# Designing a minibinder against a DUF5615 protein

The target is a DUF5615 domain-containing protein from Actinomycetes.

Target sequence: MRFLCDQNVDTDVAATLRELGHEAWTAAEAGLSDVVDDELTVYAYNRKAALITHDVEFSRRRSRAVVGQHIWLRCTELEAAELLRTHIDEVVSLLEHGRDVWMKVSKDGLTLSRRWV

Starting binder: NIREFLELLEELIEVAREGRVEEQAEVLEKMREFLFDLSDEDVDPEFMYLVYRTLMGLAEAFPRAEGGNSERFLSIVERYYNEARAYLERLEQQ

Modelled complex:
């Protein structure tokens, strides 16, 4: 799978995903540290990458009409890599069967949306 | 590509005037497929962003309940159509 981490995601998340055999990089590595949310989303979409973020407002807006693959890590930045490692098998399974998928990942489990019109 | 997108918006205008929610949703689904197809092509990033922003704006404005504000939705579709026309006009003047 391919994953793009936004600016506020700990670099250990991308490192963990690469260790697990996935392609993963950050907004900073892509030269996109200062772009708006929609530009980052379109970039990820063009690369067939799931976008990982902690951002509540961004994630809630994305949940209203799901286009592309969005992962809201609802945890602290320091907890993110381990939380994702805990759930990665289910996350990958859902991404493999969903071109347009929104997920919330927390210690309580996963919430999925494919909401459209 | 831009002309195909304009045709989708024209279709949406037509079905929005008729007020049939299912037909409007079908056109929006075609537009989501159009965006996916663009992502497999080497297209102008400005055009890709225009298509994405238009799709997301329309999906958010979509009248999901029967008796929703179809007149408002139609005016929003027409506004996005005019933006896409303006993009095409800029390309044709180059």
């Amino acid at each position: 799978m391919r994953f793009l981490c936004d600016q506020n995601v700990d670099t250990d998340v991308a490192a963990t995903l690469r260790e697990l055999g996935h392609e993963a990089w950050t907004a900073a590595e892509a030269g996109l540290s200062d772009v708006v949310d929609d530009e980052l989303t379109v970039y990820a979409y063009n690369r067939k990458a799931a976008l990982i973020t902690h951002d509540v407002e961004f994630s809630r807006r994305r949940s209203r009409a799901v286009v592309g693959q969005h992962i809201w890590l609802r945890c602290t930045e320091l907890e993110a890599a381990e939380l994702l490692r805990t759930h990665i098998d289910e996350v990958v399974s859902l991404l493999e069967h969903g071109r347009d998928v929104w997920m919330k990942v927390s210690k309580d489990g996963l919430t999925l949306s494919r909401r459209w019109v | 590509n831009i002309r195909e997108f304009l045709e989708l918006l024209e279709e949406l205008i037509e079905v929005a005037r008729e007020g049939r929610v299912e037909e409007q949703a079908e056109v929006l689904e075609k537009m989501r497929e159009f965006l996916f197809d663009l992502s497999d092509e080497d297209v102008d990033p400005e055009f890709m962003y225009l298509v994405y922003r238009t799709l997301m704006g329309l999906a958010e404005a979509f009248p999901r309940a029967e008796g929703g504000n179809s007149e408002r939705f139609l005016s929003i579709v027409e506004r996005y159509y005019n933006e896409a026309r303006a993009y095409l006009e800029r390309l044709e003047q180059q």

All structures and binding effects here are computed, not measured.

## Glu29 to Ala

Q: What happens when Glu29, in the binder's second helix, becomes Ala?

A: The prediction hardly moves, and the starting design stays. Glu29 hydrogen-bonds to the target's Trp116, which Ala only grazes, so that bond appears dispensable.

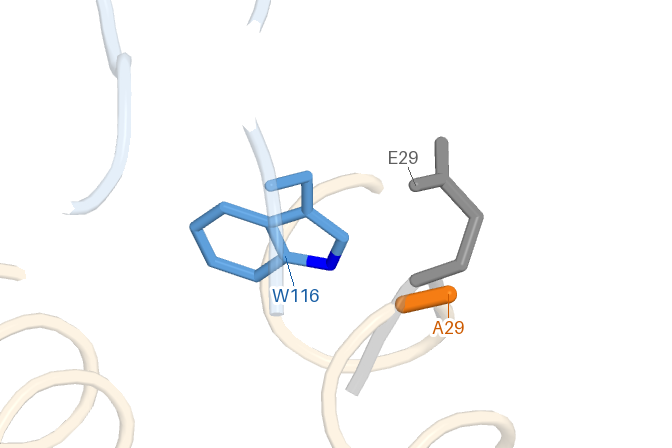
Glu29 to Ala beside Trp116, with the old side chain gray, the new one orange and target residues blue. Only one of the repeated predictions is pictured each time, with dashes for its possible hydrogen bonds; the text goes by what most predictions agree on, which may be fewer bonds.

## Ser39 to Met, Tyr52 to Ser

Q: How does the binder fare with Met39 and Ser52?

A: It comes out far behind in the prediction, with no reliable placement. Ser39 had met the target's Tyr45 and Lys48, while Tyr52, in the binder's third helix, covered Asp38, Thr41, Val42 and Val67. Losing that broad ring may be costly, though neither change is tested alone.

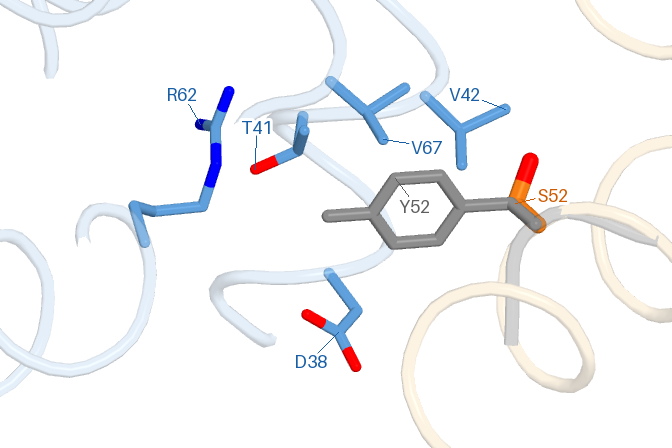
Tyr52 to Ser, overlaid on the earlier pose, near Asp38, Thr41, Val42 and Val67.

## Glu33 to Asp, Ala59 to Ile

Q: What about shortening Glu33 while enlarging Ala59?

A: This is expected to hurt. Asp33 keeps the salt bridge to the target's Arg99, but Ile59 meets Ala65 instead of Trp116. The binder's Glu29 and Leu55 also lose Trp116, suggesting crowding.

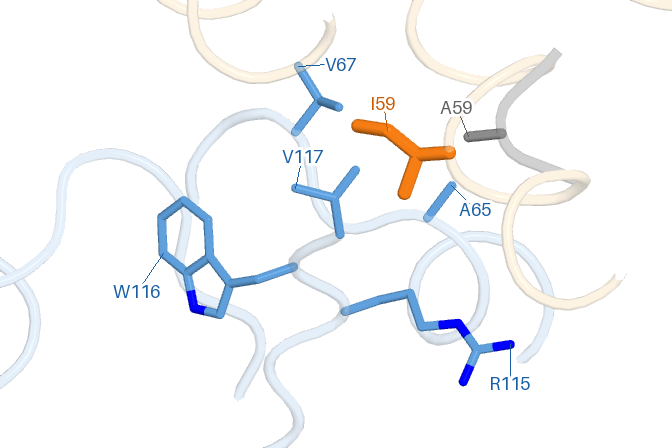
Ala59 to Ile near Ala65 and Trp116.

## Leu28 to Phe

Q: How does an aromatic ring do at binder position 28?

A: It is expected to reduce affinity sharply. Leu28 rests against the target's Val117, and Phe reaches Trp116 too. However, the binder's Arg32 loses its hydrogen bond to the target's Val66 backbone, perhaps displaced by the extra bulk.

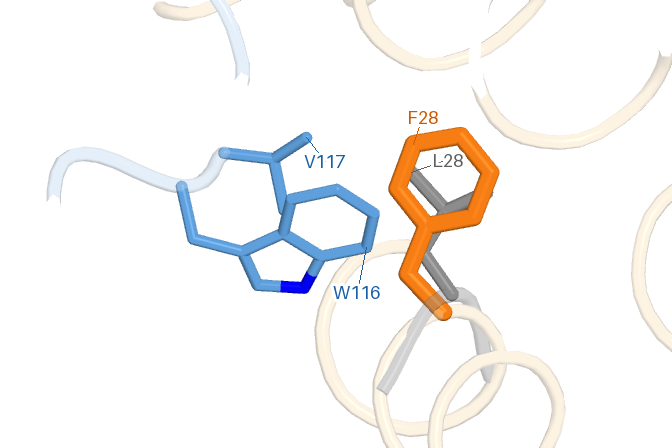
Leu28 to Phe beside Trp116 and Val117.

## Met48 to Gln

Q: What if Met48, in the binder's third helix, becomes Gln?

A: The mutant comes out behind in the prediction. Met lies against the target's Val42, Tyr45 and Asn46, whereas Gln offers only a hydrogen bond to Asn46, apparently a poor trade for nonpolar contact.

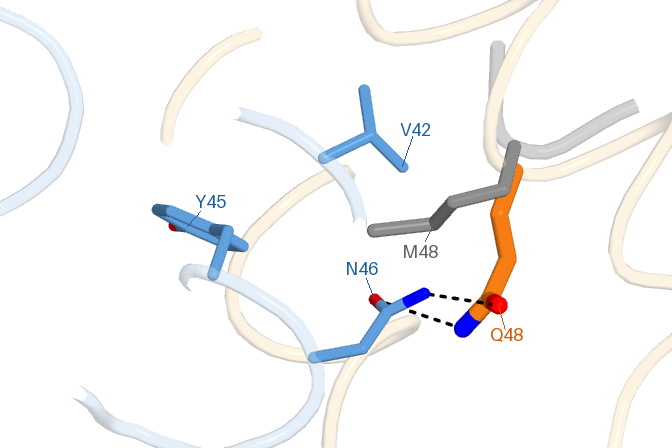
Met48 to Gln near Val42, Tyr45 and Asn46.

## Leu28 to Asp, Asp40 to Gln

Q: What follows from adding a charge at binder position 28 and removing one at 40?

A: Predicted binding suffers badly, and the pose becomes uncertain. Asp is a poor chemical match for the target's Val117, and neutral Gln cannot reproduce Asp40's salt bridge with the target's Lys48. Either could contribute.

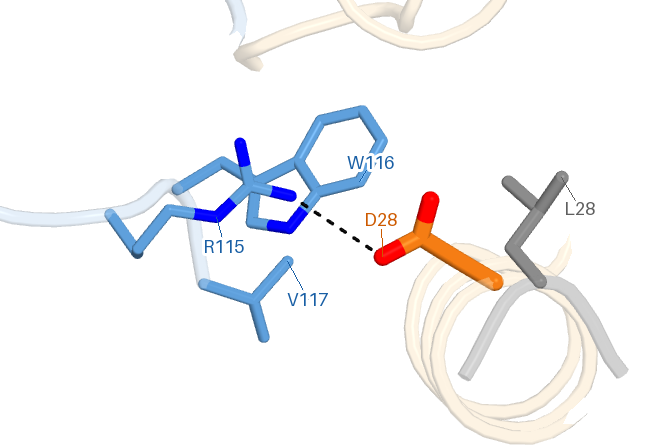
Leu28 to Asp near Trp116 and Val117.

## Asp40 to Tyr, Met48 to Tyr

Q: How do two tyrosines fare?

A: They are expected to hurt considerably. Tyr40 trades the salt bridge with the target's Lys48 for contact with Asn46, while Tyr48 retains Val42 and Tyr45. The binder's Ser39 loses both its partners, so the rings may be too large here.

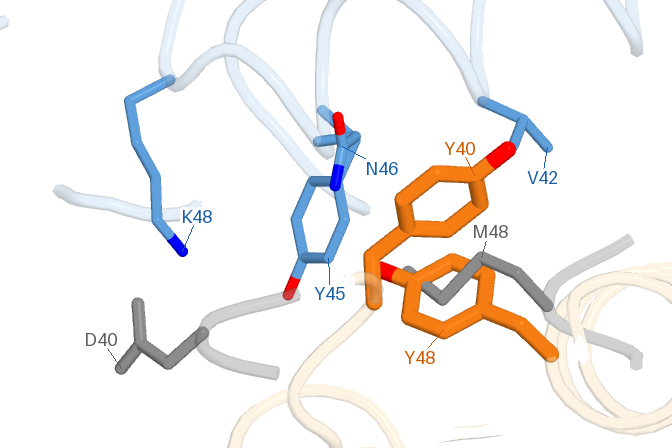
Asp40 to Tyr and Met48 to Tyr around Val42, Tyr45, Asn46 and Lys48.

## Asp40 to Glu, Glu60 to Leu

Q: What do Glu40 and Leu60 do together?

A: They are expected to enhance affinity, and this becomes the best design so far. Glu40 preserves the salt bridge to the target's Lys48. Leu60, in the third helix, settles against the target's Arg61 and Arg64, which Glu only brushed. Arginine's hydrocarbon stem can suit leucine, though neither change is isolated.

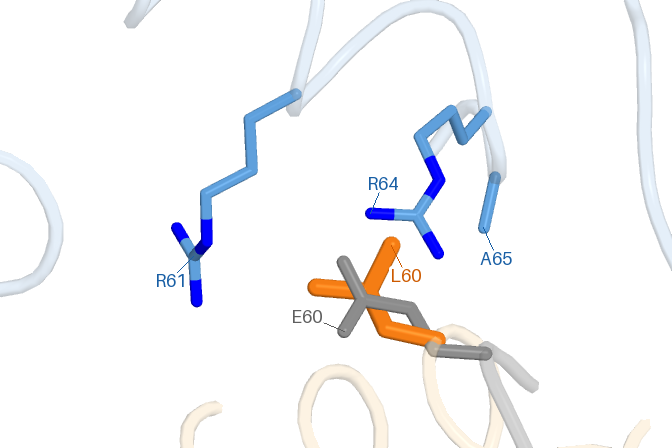
Glu60 to Leu beside Arg61 and Arg64.

## Phe36 to Trp, Gly57 to Asn

Q: Building on that design, what about Trp36 with Asn57?

A: The prediction is about level, so neither is kept. Trp retains Phe's contact with the target's Arg99 and adds Tyr45 and Lys48, while Asn57 skims Arg61. The binder's Glu40 loses its salt bridge, possibly offsetting any gain.

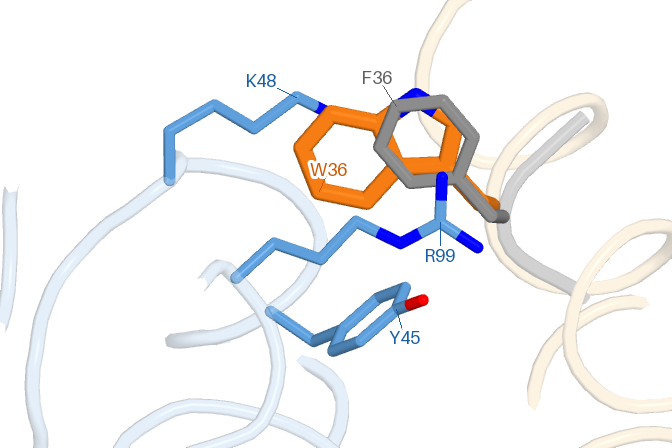
Phe36 to Trp among Tyr45, Lys48 and Arg99.

## Met48 to Val, Ala59 to Ile

Q: How do branched side chains do at binder positions 48 and 59?

A: The prediction puts them far behind. Val48 scarcely reaches the target's Asn46, Met's partner in the best design so far. Ile59 adds Ala65 and Val117 to its Trp116 contact, but the binder's Tyr52 loses Asp38, hinting at a shifted helix.

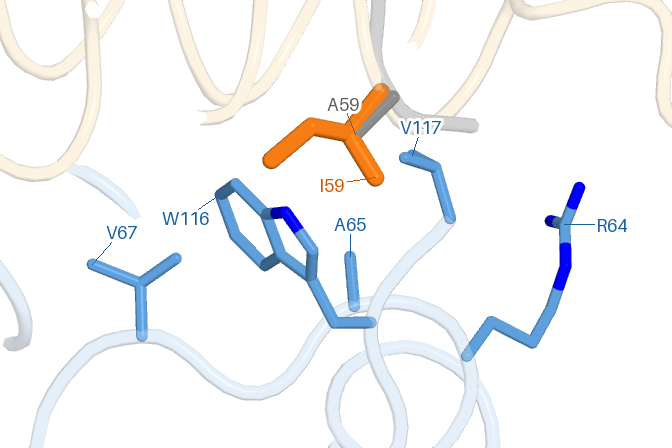
Ala59 to Ile near Ala65, Trp116 and Val117.

## Ala25 to Ile, Met48 to Val

Q: And if Val48 comes with Ile25, in the binder's second helix?

A: This pair is expected to reduce affinity. Ile25 leans on the target's Val117, which Ala only grazed, and Val48 meets Val42 instead of Asn46. The contacts offer no clear explanation.

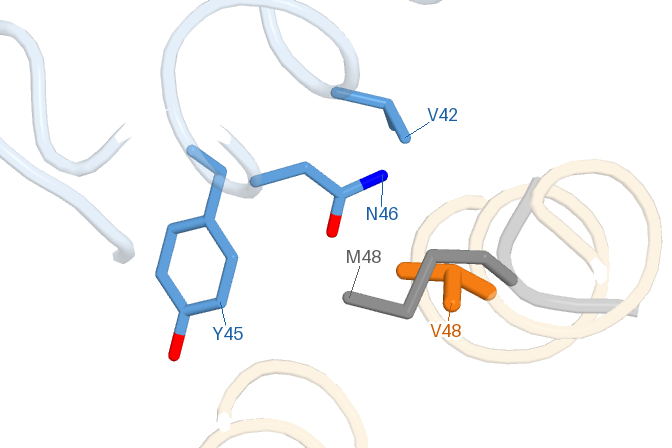
Met48 to Val near Val42, Tyr45 and Asn46.

## Ala59 to Ile, Pro63 to Gln

Q: What happens when Ile59 is paired with Gln63, in the following binder loop?

A: The mutant falls behind in the prediction. Ile59 again touches the target's Ala65, Trp116 and Val117, and Gln63, replacing a proline with no steady contact, bonds to the target's Arg64 backbone. But the binder's Arg32 and Arg64 lose their hydrogen bonds to the target backbone. Every Ile59 mutant trails, suggesting limited room, though each carries another change.

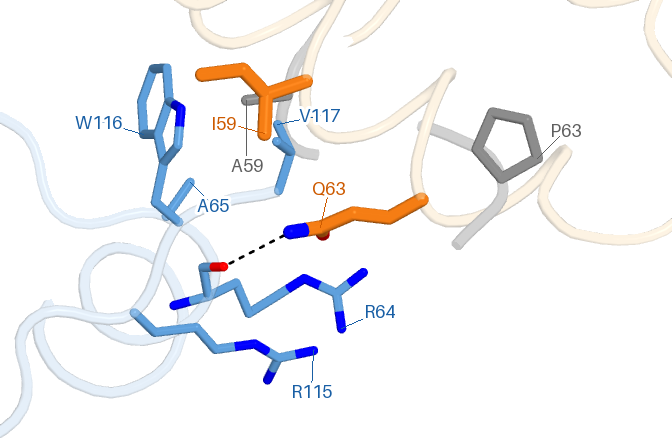
Ala59 to Ile and Pro63 to Gln near Arg64, Ala65 and Trp116.

## Leu60 to Ile

Q: Does side-chain shape matter at binder position 60?

A: This swap is expected to make little difference, and Leu stays. Both lie against the target's Arg61 and Arg64, so either nonpolar shape seems to serve.

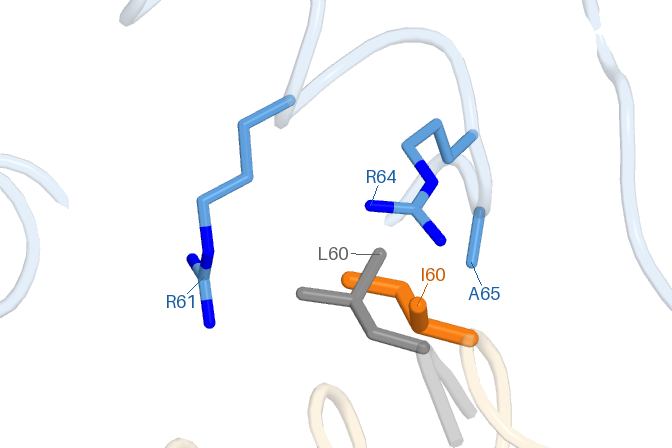
Leu60 to Ile beside Arg61 and Arg64.

## Pro45 to Glu

Q: What does an acid do at position 45, in the binder's third helix?

A: Predicted binding is essentially unchanged, and Pro stays. Pro has no steady target contact, and Glu only brushes the target's Arg47, forming no salt bridge.

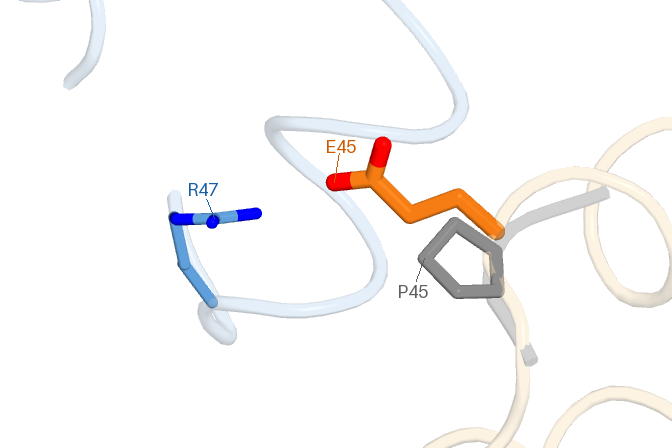
Pro45 to Glu near Arg47.

## Arg32 to Val

Q: What if the binder's Arg32 becomes Val?

A: A large drop in affinity is expected. Arg32 bonds to the target's Val66 backbone, pairs with Asp100 and lies against Trp116. Short, uncharged Val does none of this and meets Arg115 instead. Neighbouring contacts rearrange, suggesting that Arg32 anchors the region.

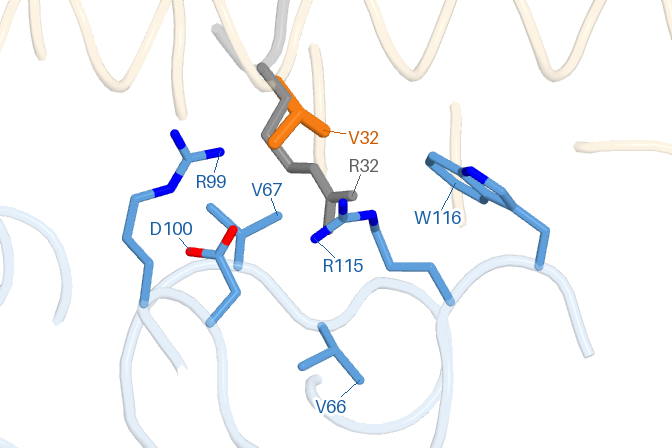
Arg32 to Val near Val66, Asp100, Arg115 and Trp116.

## Phe36 to Trp

Q: How does Trp36 fare alone?

A: It comes out about even in the prediction, and Phe stays. Trp keeps the target's Arg99, reaches Tyr45 and Lys48, and forms a backbone hydrogen bond with Tyr45. More contacts do not guarantee a gain.

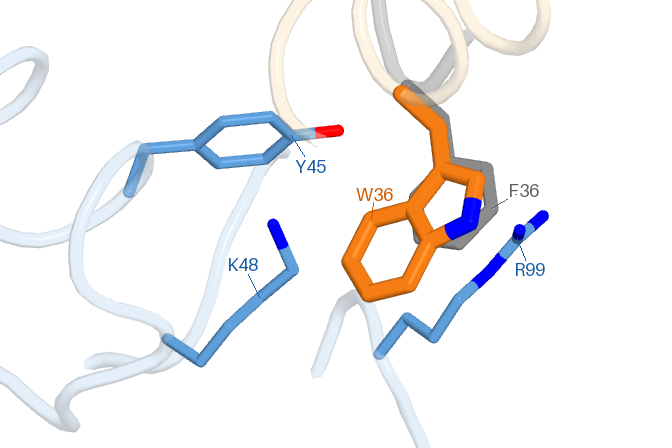
Phe36 to Trp with Tyr45, Lys48 and Arg99.

## Phe36 to Ala, Leu55 to Phe

Q: What about removing a ring at binder position 36 and adding one at 55?

A: This is expected to hurt greatly. Ala36 still touches the target's Arg99, with less surface to offer. Phe55 adds Val67 to its Trp116 contact, while the binder's Leu28 slips from Val117 to Trp116. Lost coverage or crowding could be responsible.

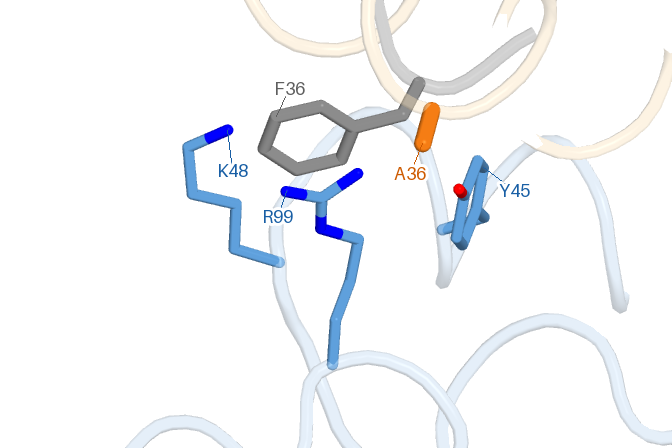
Phe36 to Ala near Tyr45, Lys48 and Arg99.

## Tyr49 to Leu

Q: What happens when Tyr49, in the binder's third helix, becomes Leu?

A: It is expected to help, and the change is kept. Leu retains Tyr's contacts with the target's Asp38 and Glu39, and the binder's Arg53 gains a salt bridge to Asp38. The smaller side chain may make room for that pairing.

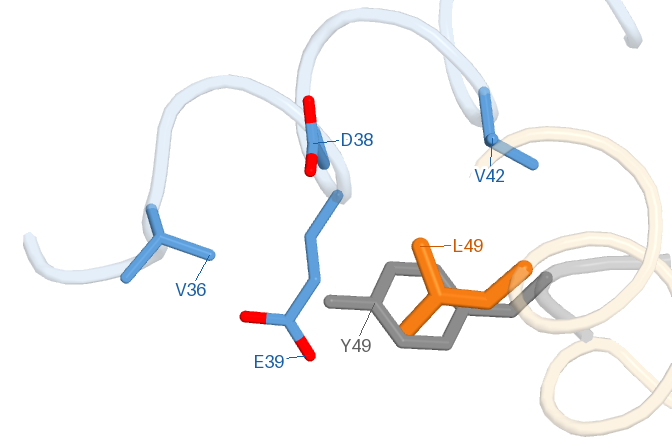
Tyr49 to Leu beside Asp38 and Glu39.

## The final design

The best design overall carries Asp40 to Glu, Tyr49 to Leu and Glu60 to Leu. It comes out far ahead of the start in the prediction, with a confidently modelled interface.

Final binder: NIREFLELLEELIEVAREGRVEEQAEVLEKMREFLFDLSEEDVDPEFMLLVYRTLMGLALAFPRAEGGNSERFLSIVERYYNEARAYLERLEQQ

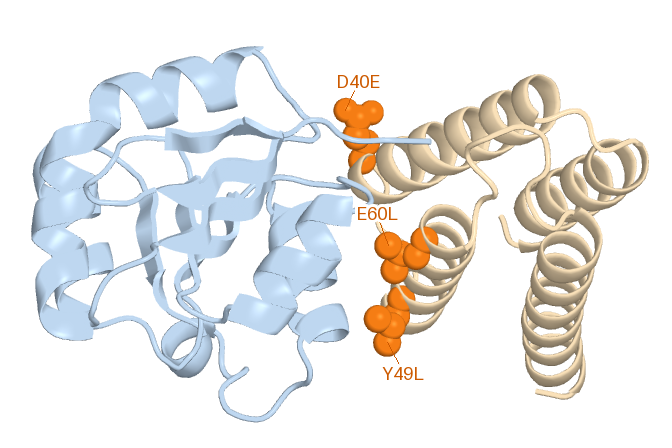
The final complex, with the target pale blue, the binder pale orange and changed side chains as orange spheres.

## What this target wants

The predictions favor a long, positive side chain at binder position 32, reaching the target's Asp100 and Val66 backbone. Around the target's Trp116 and Val117, they favor modest nonpolar residues: Leu28, Leu55 and a small Ala59. Phe28 is disfavored, as are mutants containing Asp28, Phe55 or Ile59, although those three never appear alone.

Along the target's helix from Asp38 to Asn46, the preferred binder residues are flexible Met48, Leu49 and broad Tyr52, with Arg53 supplying a salt bridge. No mutant replacing Met48 keeps pace.

At binder position 60, Leu or Ile suits the target's Arg61 and Arg64, and at 36, Phe or Trp suits Arg99. An acid at 40 is a reasonable choice, though its salt bridge is absent from the final model. Above all, the predictions favor avoiding bulk that adds contacts while dislodging existing ones.